Helical minibinder recognition of a YopX family protein

The target is a YopX family protein from Lactiplantibacillus plantarum, and the starting design is an 88-residue minibinder.

Target sequence: MAKMIKFRAWYMPFGKYGAMQEMVYSRASHILALAETEPEKYIPEQFTGLTDVNGKEIYIGDIVKVWSDVSELTMEPTVNEIVSEDLFGKPGVFLKPAGPHLFEPCLYDSRSNQFEVIGNVHENAELLEEDK

Starting design: SVLMLVKLIIRLVKKERKIASPEDKKEADKIIKLGEAIVKSKDPLKGLKDFASKFERFGVKFYDSASYEDKRNMLHAMFILKQQYGLN

A model of the two together, with the target as the first chain:
Amino acid sequence: MAKMIKFRAWYMPFGKYGAMQEMVYSRASHILALAETEPEKYIPEQFTGLTDVNGKEIYIGDIVKVWSDVSELTMEPTVNEIVSEDLFGKPGVFLKPAGPHLFEPCLYDSRSNQFEVIGNVHENAELLEEDK
Amino acid sequence: SVLMLVKLIIRLVKKERKIASPEDKKEADKIIKLGEAIVKSKDPLKGLKDFASKFERFGVKFYDSASYEDKRNMLHAMFILKQQYGLN
């Protein structure tokens, strides 16, 4: 599969607690230049190379429902954040919190898992909170 | 639980120790000793950061040659330690 290098950025013109925050989509070089020049205002988030069941592109920072029909343990959907982590000297994409779908399934074994993007950590952080 | 993760890591390190060089055996023994102390401790979070750091550094040498199952267990244990127990 051809490697696609794509980014978006969460833009915070008045800082983390300020107004007018928004997601910006542009060419990778533009996003990376913005994040390099103003790292306090732009959080770059890389495209994972995967799309969800609706054809929506999945980025680092997205919140997804995850399930698989390969076993009864994986059929019940979980809600997870897409995160990047370097482990044992290797960059990887993981689901947070850990669960039955943990293991670089976003990059290598995506055909077993189904994803549905339901939000992102900047706009929908409440989706990750366990009620009660 | 954290104790289950520590026990898993001890098992993985013991397995690699069997075929390791004398120098790597010494490193493995330090990790095993730290892990066993955590398992017996009334405060298992004490010492966990040092244990996890040493395991990650040790595992860099052996990750690529590990079996699929061992790679999965290494990733599982280390990811949970970092994200759930605040170890960076």
């Amino acid at each position: 599969m051809a490697k696609m290098i794509k980014f978006r950025a969460w833009y915070m013109p008045f800082g983390k607690y300020g107004a007018m925050q928004e997601m910006v989509y542009s060419r990778a070089s533009h996003i990376l230049a913005l994040a390099e020049t103003e790292p306090e205002k732009y959080i770059p988030e890389q495209f994972t190379g995967l799309t969800d069941v609706n054809g929506k592109e999945i980025y680092i920072g997205d919140i997804v429902k995850v399930w698989s029909d390969v076993s009864e343990l994986t059929m019940e959907p979980t809600v997870n954040e897409i995160v990047s982590e370097d482990l044992f000297g290797k960059p990887g994409v993981f689901l947070k919190p850990a669960g039955p779908h943990l293991f670089e399934p976003c990059l290598y074994d995506s055909r077993s898992n189904q994803f549905e993007v339901i939000g992102n950590v900047h706009e929908n952080a409440e989706l990750l909170e366990e009620d009660k | 639980s954290v104790l289950m993760l520590v026990k898993l890591i001890i098992r993985l390190v013991k397995k690699e120790r069997k075929i390791a060089s004398p120098e790597d055996k010494k490193e493995a023994d330090k990790i095993i000793k730290l892990g066993e102390a955590i398992v017996k401790s009334k405060d298992p979070l004490k010492g966990l950061k040092d244990f996890a750091s040493k395991f990650e550094r040790f595992g860099v040498k052996f990750y690529d040659s590990a079996s699929y199952e061992d790679k999965r267990n290494m990733l599982h244990a280390m990811f949970i330690l970092k994200q759930q127990y605040g170890l960076n």

The binder lays its third and fourth helices against a patch of target strands and loops. Binder residues Phe55, Glu56, Val60, Tyr63, Met74, Leu75 and Met78 gather around the target's Phe88, and Asp64 forms a salt bridge with target Lys90. Along helix 4, Phe79 lies across the target's strands, while His76 and Ile80 meet a neighbouring loop. All structures and effects on binding described here are computational predictions, not measurements. Each design is built from, and compared with, the best so far, called the working design.

1. Following the swap of Tyr63 to Asp, the binder is predicted to bind far more weakly. In helix 3, the tyrosine rests against target Phe88 and Lys90. The variant has no reliable modelled placement, so its contacts are unknown. A short, charged side chain is probably a poor substitute for a ring beside Phe88, even with a lysine nearby. Tyr63 stays.

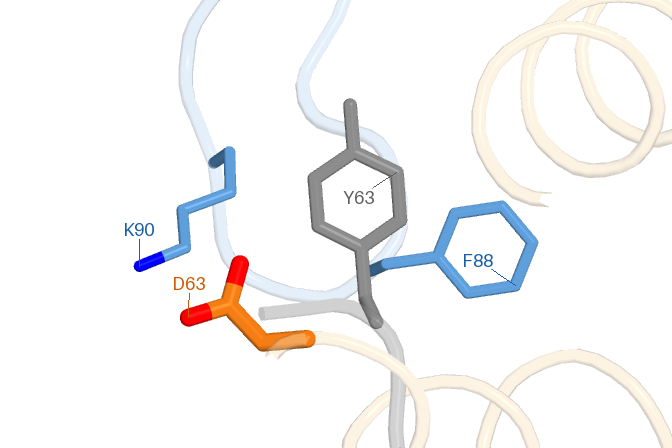
Tyr63 to Asp near target Phe88 and Lys90, with the variant laid onto the earlier pose, the old side chain gray, the new one orange and target residues blue. The close-ups each come from a single predicted structure, whose polar contacts are dashed; the text counts only contacts that most of the models share.

2. With Tyr68 to Phe and Lys82 to Gly, both in helix 4, predicted binding drops sharply. Position 68, previously without a lasting contact, now touches target Tyr108, but position 82 loses its hold on target Leu87. Glycine has no side chain and tends to loosen helices, which may contribute, although the two effects cannot be separated. Neither swap is kept.

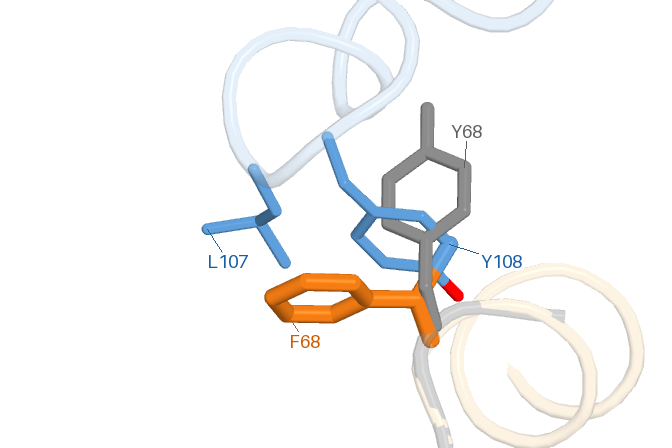
Tyr68 to Phe near target Leu107 and Tyr108, with the old binder laid onto the new pose.

3. His76 to Gln leaves computed affinity about where it was. The histidine, in helix 4, leans on target Leu102, whereas glutamine only grazes Gly99. This suggests that the histidine's contact with the loop contributes little. The working design is unchanged.

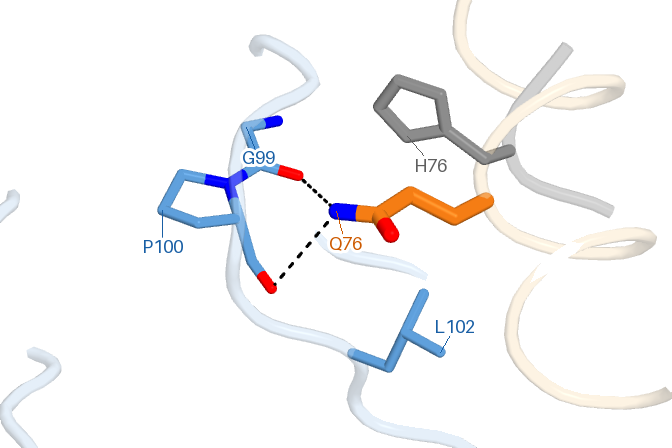
His76 to Gln beside target Gly99, Pro100 and Leu102.

4. After Lys82 to Asn and Gln83 to Ala, the binder is expected to bind more weakly. Asparagine only brushes target Glu85 and Leu87, and alanine gives up the glutamine's faint contact with target Lys96. Both swaps shorten side chains near the end of helix 4, plausibly leaving it too little reach. Both are set aside.

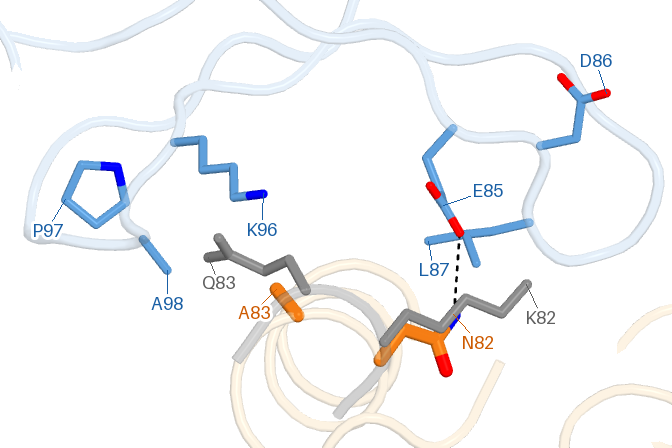
Lys82 to Asn and Gln83 to Ala, with target Glu85, Leu87, Lys96 and Ala98.

5. For Phe79 to Leu, predicted binding goes up. The phenylalanine spans target Val83, Glu85, Phe94, Leu95 and Lys96, while leucine settles among Leu87, Phe94 and Ala98. Elsewhere, binder Tyr68 gains a hydrogen bond to target Glu104 and binder Arg72 meets Pro105, though the contacts of Met78 with target Leu87 and Ile80 with target Ala98 lapse. The smaller, branched side chain seems to let helix 4 seat better. This becomes the working design.

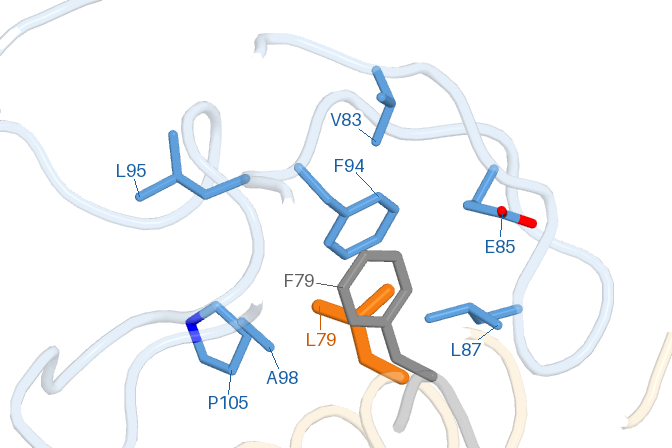
Phe79 to Leu among target Glu85, Leu87, Phe94, Leu95 and Ala98.

6. Glu56 to Pro greatly diminishes modelled affinity. The glutamate, in helix 3, lies against target Phe88 and hydrogen-bonds to its backbone. With proline the binder shifts and makes a backbone hydrogen bond to target Gly89 instead. Binder Phe55, Val60 and Tyr63 all leave Phe88, and Phe58 takes up contact with it. Proline lacks an amide hydrogen and may distort the helix that cradles this ring. The swap is dropped.

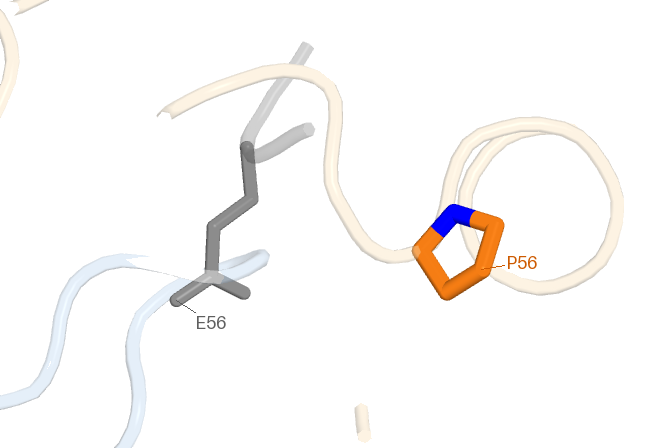
Glu56 to Pro, with the old binder laid onto the new pose and no target residue close enough to be drawn.

7. Following Tyr63 to Phe and Leu79 to Met, predicted binding is weaker. Phenylalanine keeps the tyrosine's contacts with target Phe88 and Lys90. Methionine retains target Leu87 and Phe94 but trades Ala98 for Glu85, and binder Arg72 parts from target Pro105. The flexible chain may fit less snugly than leucine, but the missing hydroxyl at 63 could also matter. Neither is carried forward.

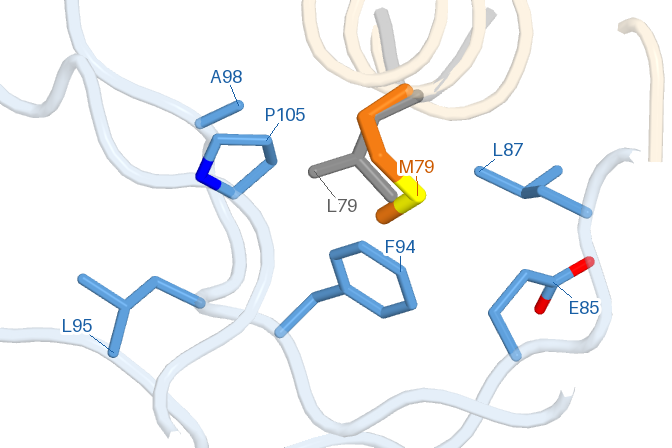
Leu79 to Met, with target Glu85, Leu87, Phe94 and Ala98.

8. With Gly59 to Thr and Met74 to Trp, expected binding falls steeply. Both original residues border target Phe88, the glycine glancingly from helix 3 and the methionine more fully from helix 4. No dependable pose emerges for the variant. Each swap adds bulk, so crowding of the space for Phe88 is a reasonable guess. The working design stands.

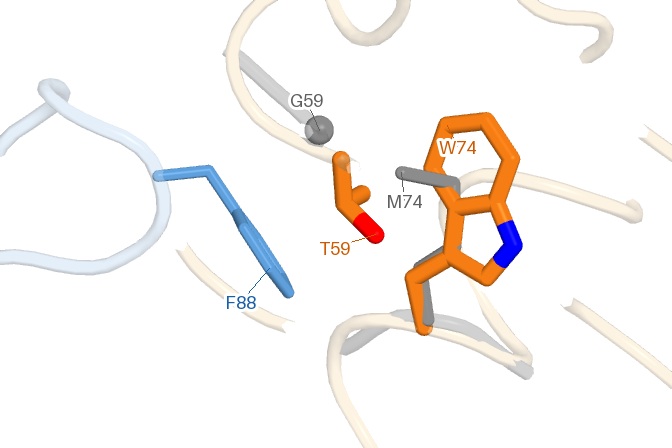
Met74 to Trp and Gly59 to Thr around target Phe88.

9. Phe55 to Trp and Glu56 to Asp together leave computed affinity much lower. Tryptophan still meets target Phe88, and aspartate keeps the hydrogen bond to its backbone but no longer lies against the residue. Contacts along helix 4 also change, with binder Arg72 and Leu75 losing target Pro105. A larger ring or a shorter acid may therefore disturb the fit some distance away. Both are discarded.

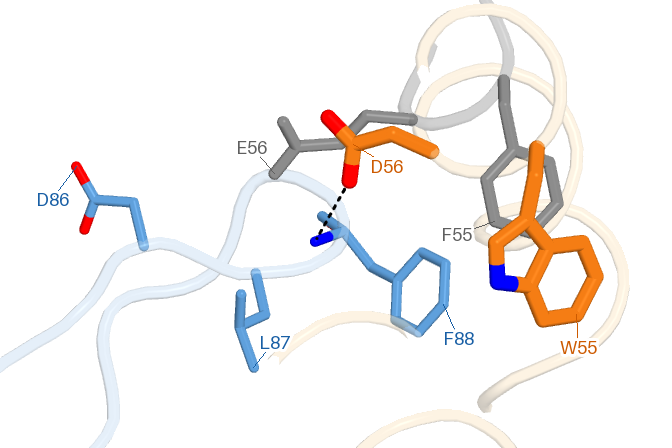
Glu56 to Asp and Phe55 to Trp beside target Asp86, Leu87 and Phe88.

10. After Glu56 to Tyr and Gln83 to Leu, the binder is predicted to hold the target less tightly. Tyrosine preserves the hydrogen bond to the backbone of target Phe88 and adds contact with target Leu87. In the working design, Gln83 now hydrogen-bonds to the backbone of target Leu95 and Ala98, whereas leucine can only rest against Glu85 and Lys96. Losing those bonds is a plausible cost, despite a new salt bridge from binder Lys82 to target Glu85. Neither swap stays.

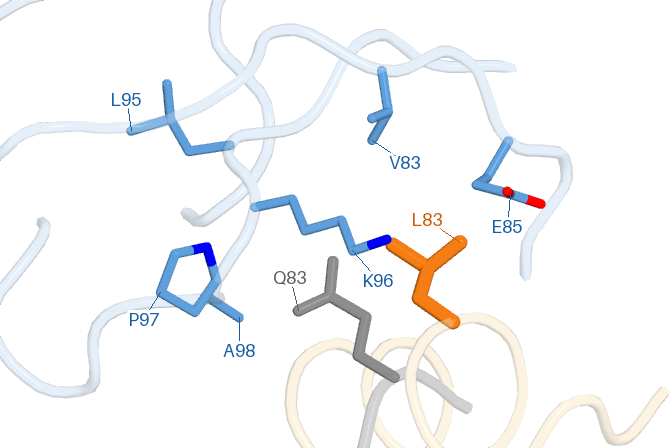
Gln83 to Leu, with target Glu85, Leu95, Lys96 and Ala98.

11. For Glu56 to His and Arg72 to Asn, modelled binding rises. Histidine keeps both the contact with target Phe88 and the bond to its backbone. In helix 4, asparagine meets target Glu104 and Pro105, where arginine met Phe103 and Pro105. Binder Met78 regains target Leu87, and Lys82 pairs with Glu85. Removing a negative charge near target Asp86 might help, but neither swap is tested alone. Both enter the working design.

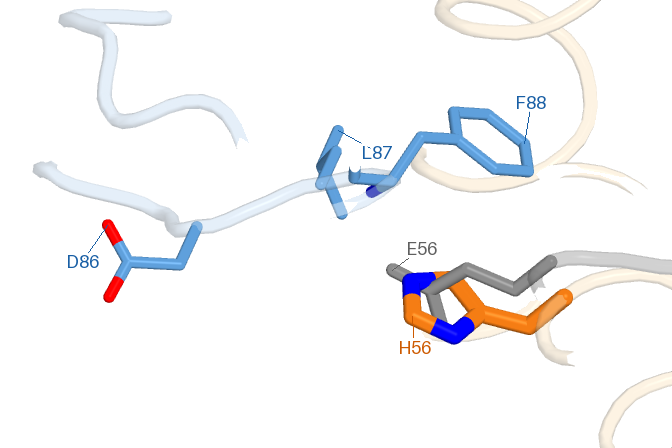
Glu56 to His beside target Asp86, Leu87 and Phe88.

12. Val60 to Lys, His76 to Ala and the binder's own Leu87 to Ala together improve predicted affinity. Lysine lies against target Phe88 as valine did, presumably through its hydrocarbon stem. His76, by now against target Pro100 and Pro105, gives way to an alanine touching Leu102, which binder Ile80 also reaches. Binder position 87, in a loop, makes no lasting target contact either way. A small residue at 76 may let the target loop approach, though the credit cannot be divided. All three are carried forward.

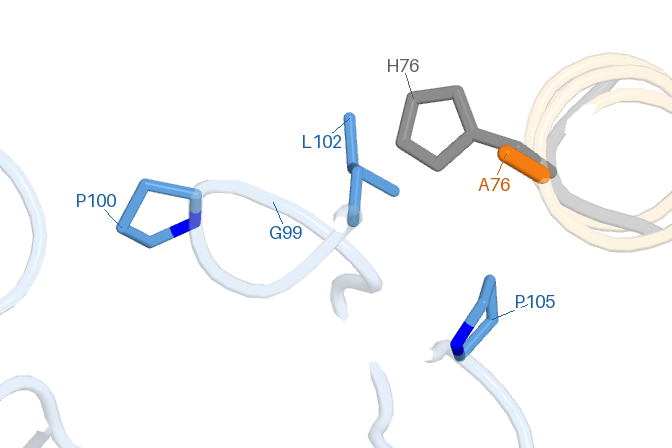
His76 to Ala near target Pro100, Leu102 and Pro105.

13. Following His56 to Phe and Asn72 to Lys, binding is expected to be far weaker. Phenylalanine touches target Leu87 and Phe88, but its ring cannot supply the hydrogen bond to the Phe88 backbone. Lysine keeps the asparagine's partners, while binder Ala76 and Ile80 both lose target Leu102. The missing bond and the loosened loop contact may each contribute. The swaps are left behind.

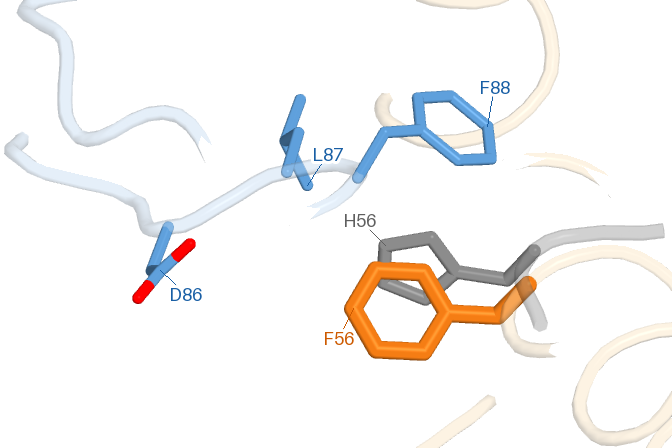
His56 to Phe beside target Asp86, Leu87 and Phe88.

14. With Leu75 to Lys and Gln83 to Ala, computed binding declines sharply. Leu75, in helix 4, sits among target Leu87, Phe88, Phe94 and Pro105. Lysine forms a salt bridge with target Asp109 but abandons Phe88 and Pro105, and alanine forfeits the bonds from Gln83 to the target backbone. The new ion pair apparently cannot repay placing a charge in a nonpolar patch and removing a polar anchor. Neither is adopted.

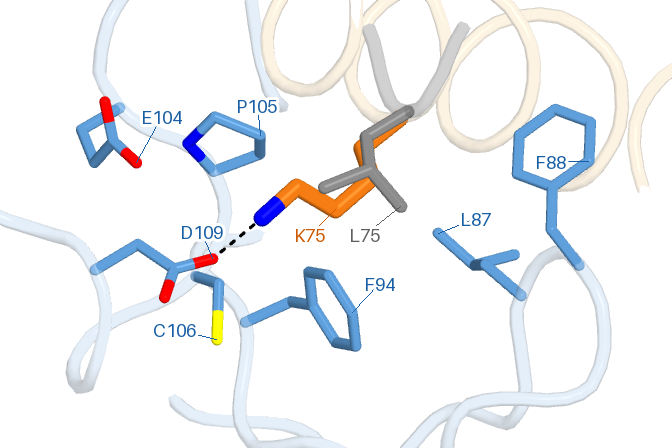
Leu75 to Lys among target Leu87, Phe88, Phe94, Pro105 and Asp109.

15. Leu79 to Tyr leaves modelled affinity far below that of the working design. Tyrosine keeps the leucine's partners, adds target Glu85 and Leu95, and hydrogen-bonds to the Leu95 backbone. Its neighbours pay, however: binder Leu75 loses target Phe94, Ala76 loses Leu102, and Lys82 loses Leu87. The ring seems to wedge helix 4 out of position, consistent with leucine's earlier advantage over phenylalanine. Leu79 remains.

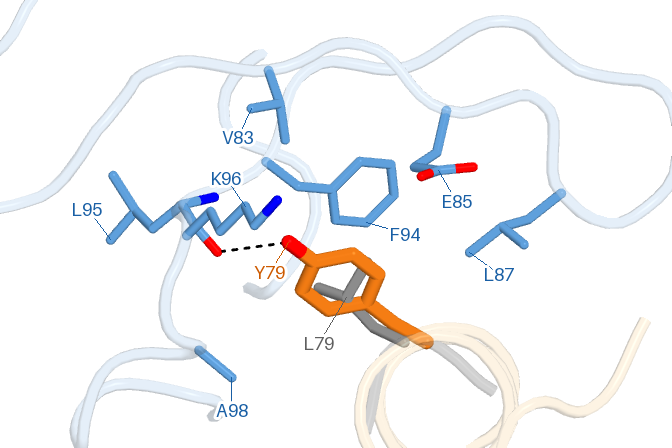
Leu79 to Tyr among target Glu85, Leu87, Phe94, Leu95 and Ala98.

16. After Lys60 to Arg, Leu79 to Trp and Gln83 to Arg, predicted binding is much weaker. Arg60 maintains contact with target Phe88. Tryptophan spreads over the strands and bonds to the backbone of target Leu95, while binder Lys82 again loses target Leu87. Arg83 gives up the glutamine's hydrogen bonds and brings a positive charge close to target Lys96. Crowding and repulsion are both plausible causes, and none of the swaps is kept.

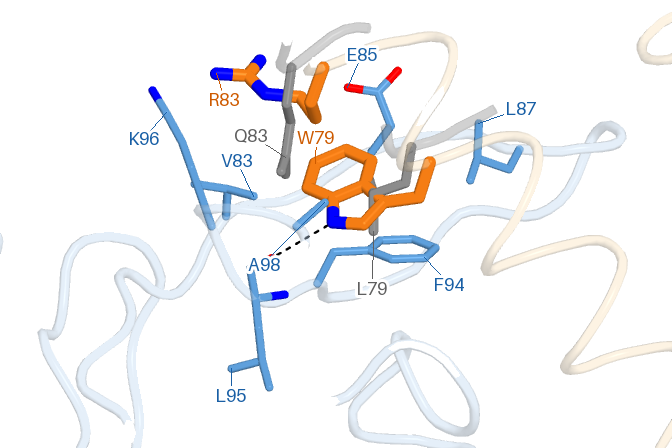
Leu79 to Trp and Gln83 to Arg, with target Leu87, Phe94, Leu95, Lys96 and Ala98.

The best overall is design 12, which carries Glu56 to His, Val60 to Lys, Arg72 to Asn, His76 to Ala, Phe79 to Leu and Leu87 to Ala. It is predicted to bind far more strongly than the starting design, through a confidently modelled interface.

Final design: SVLMLVKLIIRLVKKERKIASPEDKKEADKIIKLGEAIVKSKDPLKGLKDFASKFHRFGKKFYDSASYEDKNNMLAAMLILKQQYGAN

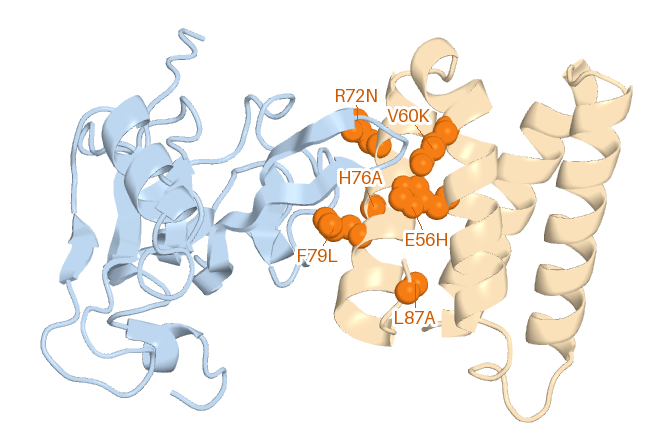
The whole final complex, with the target pale blue, the binder pale orange and the side chains that differ from the start as orange spheres.

The predictions favor a close, uncrowded cradle for target Phe88, made by binder Phe55, Tyr63, Met74, Leu75, Met78 and Lys60, with glycine left at 59. Position 56 suits a side chain that both lies against Phe88 and hydrogen-bonds to its backbone, as histidine does. Over target Leu87 and Phe94, they favor leucine at binder positions 75 and 79. Against the target loop from Leu102 to Pro105, the best design offers compact Asn72 and Ala76 along with Ile80, although the swaps at 72 and 76 help only as parts of combinations.

Around this nonpolar centre, the favored polar links are binder Asp64 to target Lys90, Tyr68 to Glu104, Lys82 to Glu85, and Gln83 to the backbone of Leu95 and Ala98. The predictions argue against aromatic rings at binder position 79, proline at 56 and aspartate at 63. Less certainly, because these swaps come in groups, they disfavor added bulk around target Phe88, charge at binder position 75, shorter side chains at 82 and replacement of Gln83. An added contact seems worthwhile on this surface only if neighbouring side chains can keep theirs.